# Shaping a minibinder for a grass aldolase

Arginine is the signature residue of this site, recurring in an unbroken run near the end of the target chain. The target is 4-hydroxy-4-methyl-2-oxoglutarate aldolase from the grass family, Poaceae, or possibly one domain of it.

Target sequence: MGSEKFPTPVADLCDANASLILAGELRILEPVFQPYGQCRSFSGRVVTMRVLEHNAGLRALLETPGEGRVLVLDGGGSKRCALIGGTLAEVGRGSGWAGAVVNGCVRDVDDVNGCAIGVRALASNPRKPGKSGATEMHVDVDVGGAVVRDGERRRRRGP

Starting 64-residue minibinder: MSERREFNFQNVAEDGVLILRPPIPEDAPEEEIDKWAELSKQFLTPEQLAEALAIIREAKEARR

Here is the predicted structure of the unmutated complex.
Amino acid sequence: MGSEKFPTPVADLCDANASLILAGELRILEPVFQPYGQCRSFSGRVVTMRVLEHNAGLRALLETPGEGRVLVLDGGGSKRCALIGGTLAEVGRGSGWAGAVVNGCVRDVDDVNGCAIGVRALASNPRKPGKSGATEMHVDVDVGGAVVRDGERRRRRGP
Amino acid sequence: MSERREFNFQNVAEDGVLILRPPIPEDAPEEEIDKWAELSKQFLTPEQLAEALAIIREAKEARR
């Protein structure tokens, strides 16, 4: 009863939508991510964030109401440190985020895996991120071989 | 010309990560929105679909 939301396997979606794949409307990221967290599947409107070896602004973002959204956190593919750990995974869960896809590493793997949120990341790394640096929100990010665009609704402009 | 509204959703399952990015113009006729909604049922939960449709229709009302 409690698991009424059934995720369709990506393979079935690809088989059913070959024309959308050819048109670039449906894209599959390269299979470079490892699963973390308790939610093995998750979905939501995309929020993008780009950093390099720091996580400035990440806590503030995850503290906002998640609204079932998915964070695409582009760390440039660096495996030299983690970007998100157990504390931030719990902040995201508590705020209602569905999960994160991380072009970078996680830390505190046992804590993250005890958290009812979904995380996909390149690998684990015990080293802390820096706490300051340039952070870009809502920008195009290059993750998994695709350009991922923010799903934030644009406000209407004009007279 | 109307600005095209883009809704990006990710579906993450054990066998892959999928990005759906169908473009919908802000002034799309109801028939086009209905076709988009039917296609989107494959990718979105009913709650996600309702949210997306509310966003699209709010934008149309703001244009009137």

All structures and effects on binding here are computed, and none has been checked by experiment.

Initially, the binder's first strand forms backbone hydrogen bonds with target F42, G44 and V46, while its first helix rests against target L13, L20 and L26. Each candidate makes one or more swaps in the current lead, the best binder so far, and is compared with it. Swaps carry forward only when a candidate takes the lead.

## 1. I55→V

Q: What does I55→V do in the binder's second helix?

A: It ranks about the same. Neither side chain keeps steady contact with the target, so the lost methyl group probably matters little in this pose.

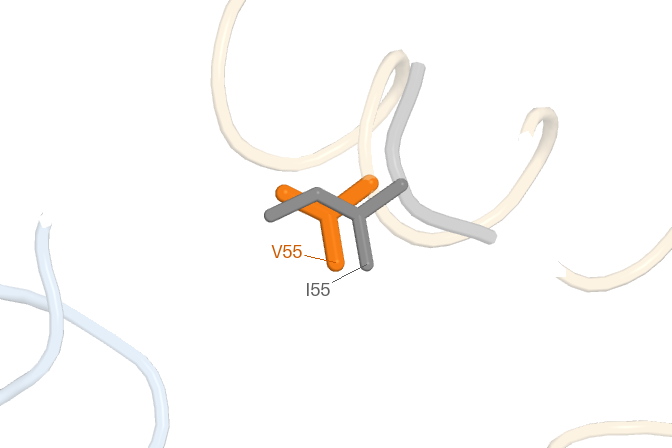
I55→V, with the old binder laid onto the new pose, the old side chain gray and the new orange; target residues, blue elsewhere, are too distant to draw. Throughout, dashed lines are the polar contacts of just the one model drawn; the text goes by what most predictions agree on, which may be fewer bonds.

## 2. E3→S, D15→V

Q: How do E3→S in the first strand and D15→V in the following loop fare?

A: They come out behind in the prediction. Binder E3 and D15 only graze target R154 and V10, respectively, yet the candidate cannot be placed reliably. Removing acids may reduce attraction to this arginine-rich site.

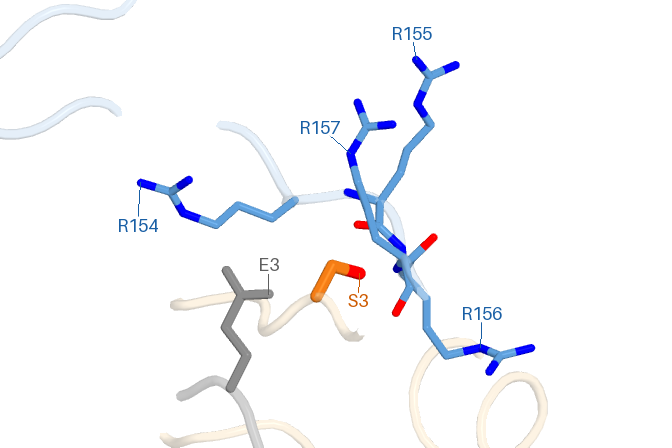
E3→S, laid onto the earlier pose, with target R154, R155, R156 and R157.

## 3. P22→I

Q: What follows from P22→I in the loop after the second strand?

A: The ranking holds level. Proline's faint contact with target E25 disappears, while binder R21 settles against that glutamate. Other small gains and losses along the first strand may cancel out.

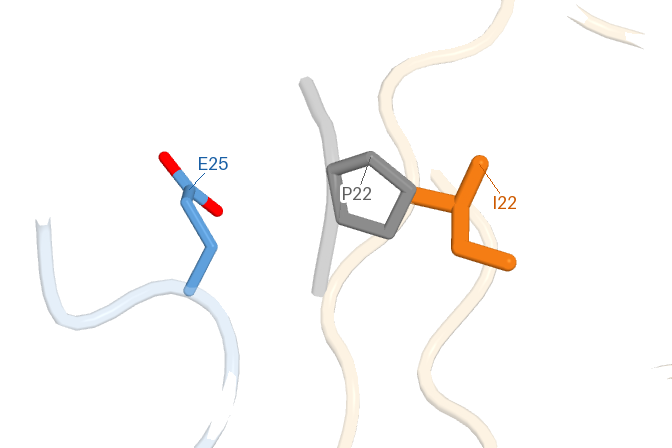
P22→I with target E25.

## 4. D15→Q, G16→S, T45→I

Q: What happens with loop swaps D15→Q and T45→I, plus G16→S in the second strand?

A: The calculation disfavors them. Binder Q15 brushes target F33 in place of V10, while S16 and I45 just reach target V10 and K5. Such marginal contacts do not explain the decline.

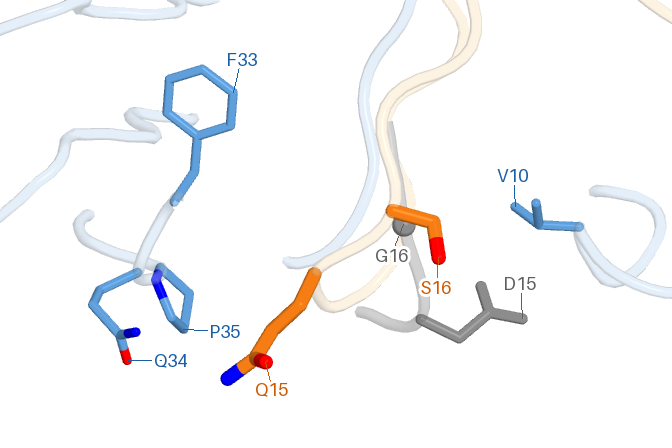
D15→Q and G16→S, with the old binder laid onto the new pose, near target V10, F33, Q34 and P35.

## 5. E3→A, V17→I, L39→I

Q: How do strand swaps E3→A and V17→I combine with L39→I in the first helix?

A: The prediction is essentially unchanged. Where valine made only light contact, binder I17 forms a backbone hydrogen bond with target L29 and nestles among target L29, F33, V101 and R120. Binder I39, however, loosens the packing on target L20, possibly offsetting that gain. Position 3 still skims target R154.

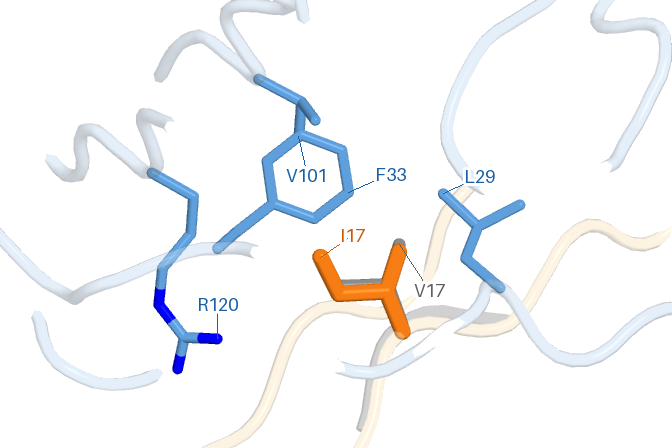
V17→I with target L29, F33, V101 and R120.

## 6. N11→F, F43→E

Q: What is the effect of N11→F in the first strand with F43→E in the first helix?

A: The candidate ranks far worse, and its placement becomes uncertain. In the current lead, binder N11 only brushes target F42 and S43, whereas F43 lies against target L13 and L26. A charge facing those leucines is a plausible cause, though neither swap is tested alone.

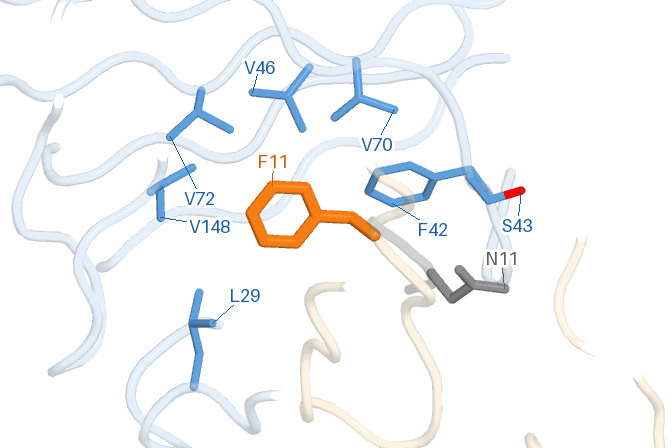
N11→F with nearby target residues, including F42, S43 and V46.

## 7. F9→R

Q: How does F9→R in the first strand compare?

A: It is predicted to bind far more weakly, with no dependable pose. The binder's F9 ring covers target G44 and R45. Glycine leaves room for a flat ring, whereas arginine probably fits less well and repels target R45.

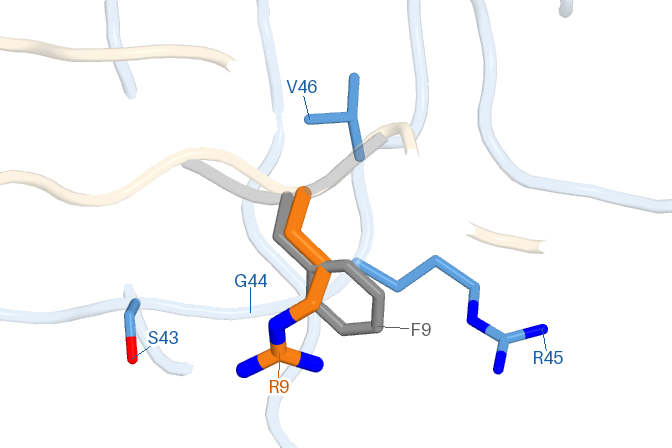
F9→R with target S43, G44, R45 and V46.

## 8. R5→D

Q: What does the charge reversal R5→D do in the first strand?

A: It is inferior by the score. Binder R5 sits at the fringe of target R153 and R154, and aspartate makes closer contact with the latter. That pairing looks attractive, so the contacts leave this result unexplained.

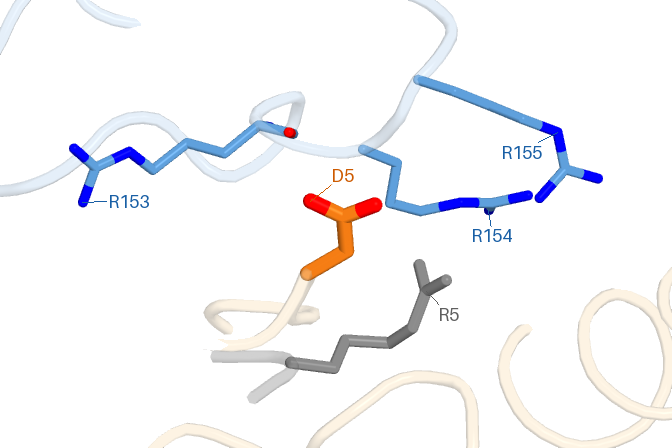
R5→D with target R153, R154 and R155.

## 9. Q10→K

Q: Where does Q10→K, also in the first strand, rank?

A: It ranks worse. The backbone hydrogen bond to target G44 is lost, and lysine lies against target V46 and V72. A charged side chain on this greasy surface may disturb the strand pairing.

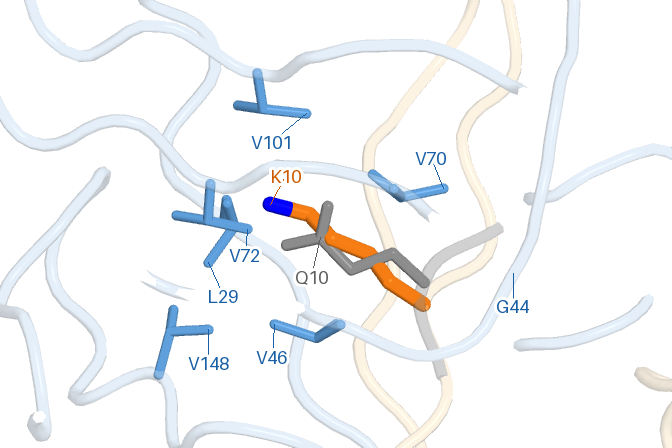
Q10→K with surrounding target residues, including G44, V46 and V72.

## 10. L18→I, R21→L, I55→L

Q: What comes of L18→I in the second strand, R21→L in the next loop and I55→L in the second helix?

A: The candidate is predicted to bind far more tightly and becomes the current lead. Where leucine only skimmed target R27 and I28, binder I18 pairs its backbone with target L29 and fits among target L29, F33, V101 and R120. Isoleucine's branched, strand-favoring shape may help.

Binder L55 now reaches target R45, while L21 remains peripheral. Binder E3 and E6 also gain contact with target R156 and R153. No single swap can take the credit, especially as candidate 5 fills the same patch without a net gain.

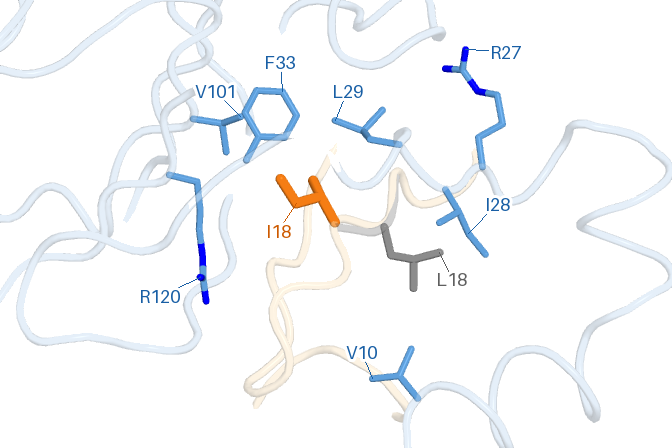
L18→I with surrounding target residues, including L29, F33, V101 and R120.

## 11. M1→Q, R5→D, L20→S

Q: How does M1→Q at the chain's start fare with strand swaps R5→D and L20→S?

A: The combination comes out behind in the prediction. Binder R5 now has a salt bridge to target E152, which aspartate forfeits. Binder S20 keeps the backbone bond to target R27 but gives up leucine's packing against target L29 and V148. Either loss could matter, while position 1 stays out of steady contact.

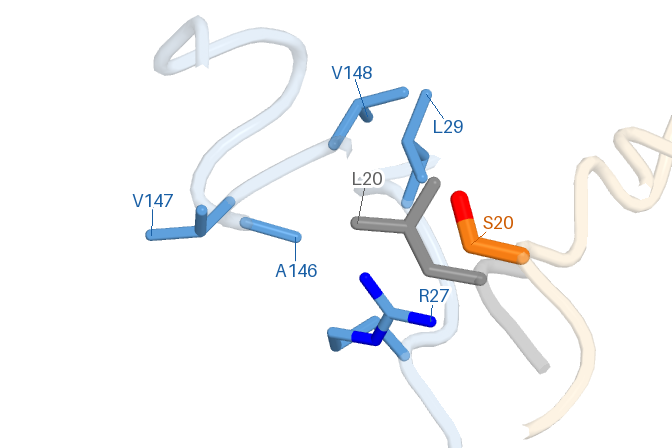
L20→S with target R27, L29, A146, V147 and V148.

## 12. E3→L, I19→E

Q: What happens with E3→L in the first strand and I19→E in the second?

A: They are strongly disfavored by the calculation. Position 3 trades its salt bridge with target R156 for contact with target R155. Position 19 leaves target L26 and gains a backbone bond and salt bridge with target R27, while binder I18 loses its backbone bond to target L29. The strand may have slipped out of register, at a cost the new salt bridge cannot repay.

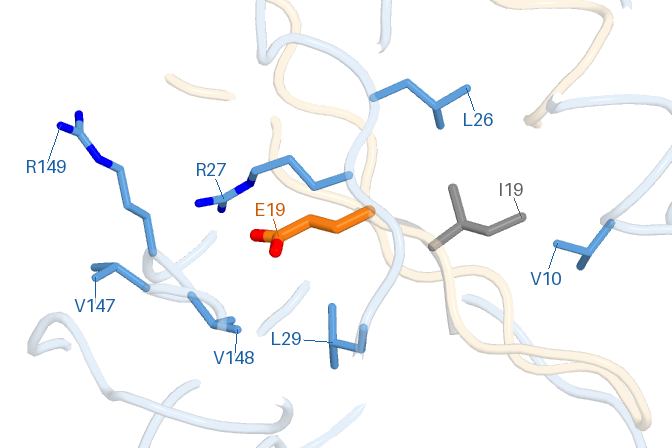
I19→E with nearby target residues, including L26, R27, L29 and V148.

## 13. E3→K, F9→N, A13→D

Q: How do the first-strand swaps E3→K, F9→N and A13→D perform?

A: Predicted binding is weaker. Binder K3 loses the salt bridge to target R156. Binder N9 hydrogen-bonds to target S43 and still meets target G44, but no longer covers target R45. Position 13 keeps its light contacts, so the other swaps are the likelier causes.

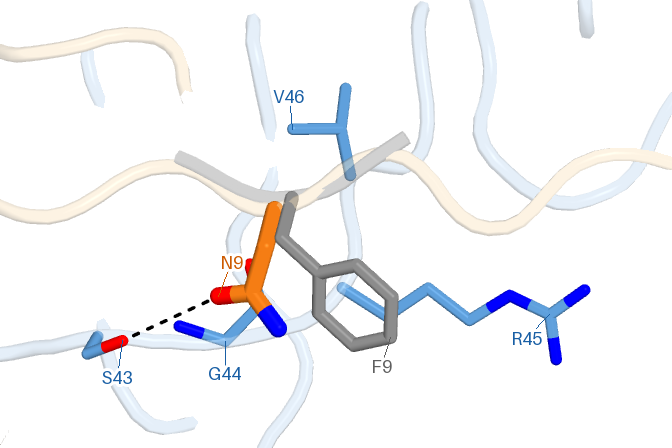
F9→N with target S43, G44, R45 and V46.

## 14. L55→V

Q: What does L55→V do in the second helix?

A: It is superior by the score and becomes the current lead. Valine touches target R45 more lightly than leucine does, so contacts do not explain the gain. Valine is neutral in candidate 1, suggesting that its value depends on the residue replaced and the surrounding design.

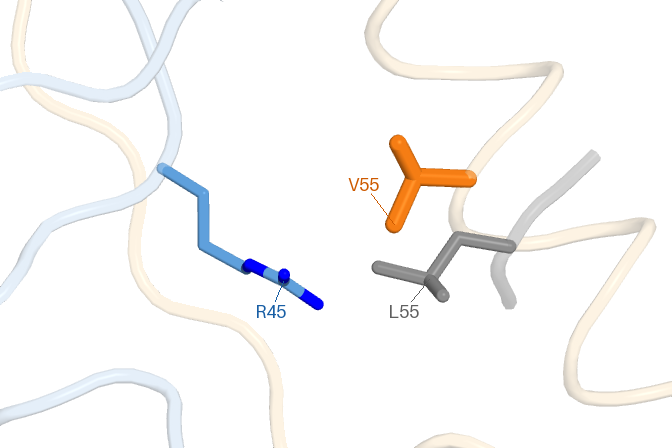
L55→V with target R45.

## 15. P25→L

Q: What follows from P25→L in the loop before the first helix?

A: It ranks about level with the current lead. Leucine reaches target R155, which proline does not. However, binder I19 loses contact with target L26, and binder Q48 loses a hydrogen bond to target S43, perhaps cancelling the benefit.

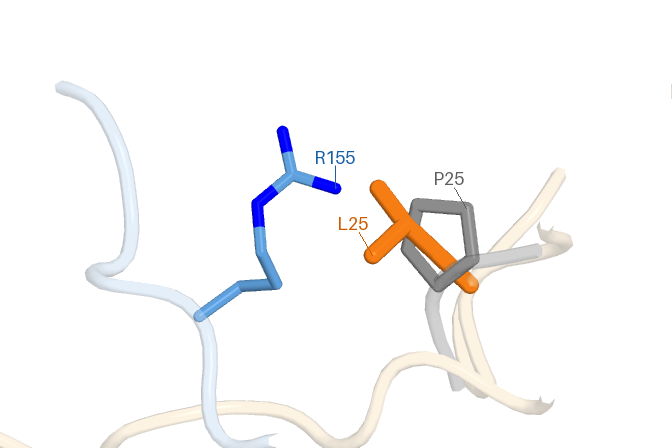
P25→L with target R155.

## 16. I19→P

Q: How does I19→P in the second strand compare?

A: It comes out far behind in the prediction. Packing against target L26 fades, and binder I18 and L20 lose their packing on target V101 and L29, respectively. Proline lacks an amide hydrogen and constrains the backbone, so it probably distorts this strand.

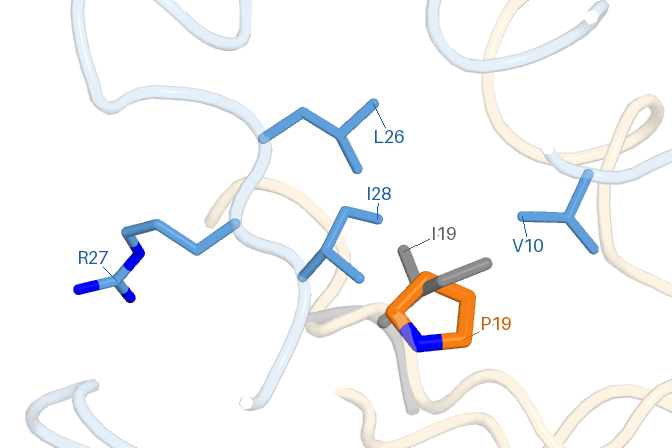
I19→P with target V10, L26, R27 and I28.

## 17. N11→H, P25→L

Q: What happens when N11→H in the first strand accompanies the loop swap P25→L?

A: The pair is favored by the calculation and takes the lead. Binder H11 hydrogen-bonds to target S43, where asparagine simply rested, and binder V12 gains a backbone hydrogen bond to target S41. Binder L25 only grazes target R155. Since P25→L alone is neutral, histidine probably supplies the gain, though the swaps may cooperate.

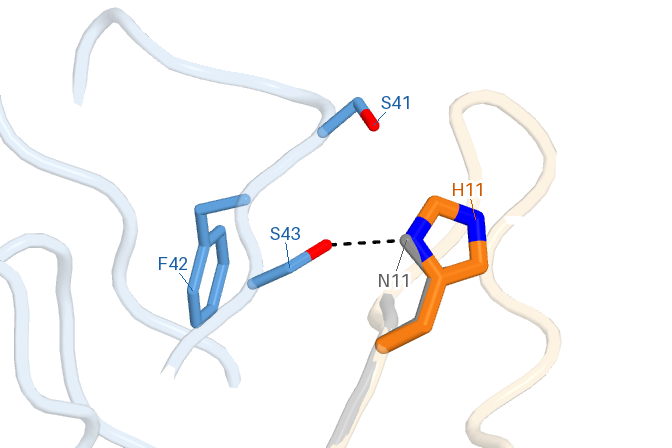
N11→H with target S41, F42 and S43.

## What this target wants

Candidate 17 is the best overall and ranks far better than the start. Its net swaps are N11→H, L18→I, R21→L, P25→L and I55→V.

Final sequence: MSERREFNFQHVAEDGVIILLPPILEDAPEEEIDKWAELSKQFLTPEQLAEALAVIREAKEARR

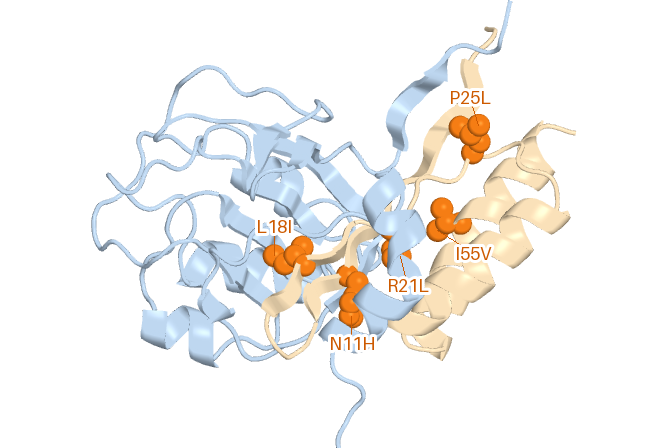
The final complex, with the target pale blue, the binder pale orange and side chains that differ from the start as orange spheres.

The predictions favor a binder that pairs its strands with the target's backbone. The first strand follows target F42 to V46 and G151 to R155. It is best served by an aromatic F9 over target G44 and R45, a neutral Q10 and a hydrogen-bonding H11. In the final model, acidic binder E3 and E6 meet the target's arginine run, while basic R5 pairs with target E152.

On the second strand, the predictions favor hydrophobic side chains: I18 against target L29, F33 and V101, I19 against target L26, and L20 against target L29 and V148. Binder L39 and F43 add nonpolar cover over target leucines.

The calculations argue against arginine at binder position 9, lysine at 10, aspartate at 5 and proline at 19. Less directly, because the swaps come in combinations, they also discourage glutamate at 19 or 43 and serine at 20.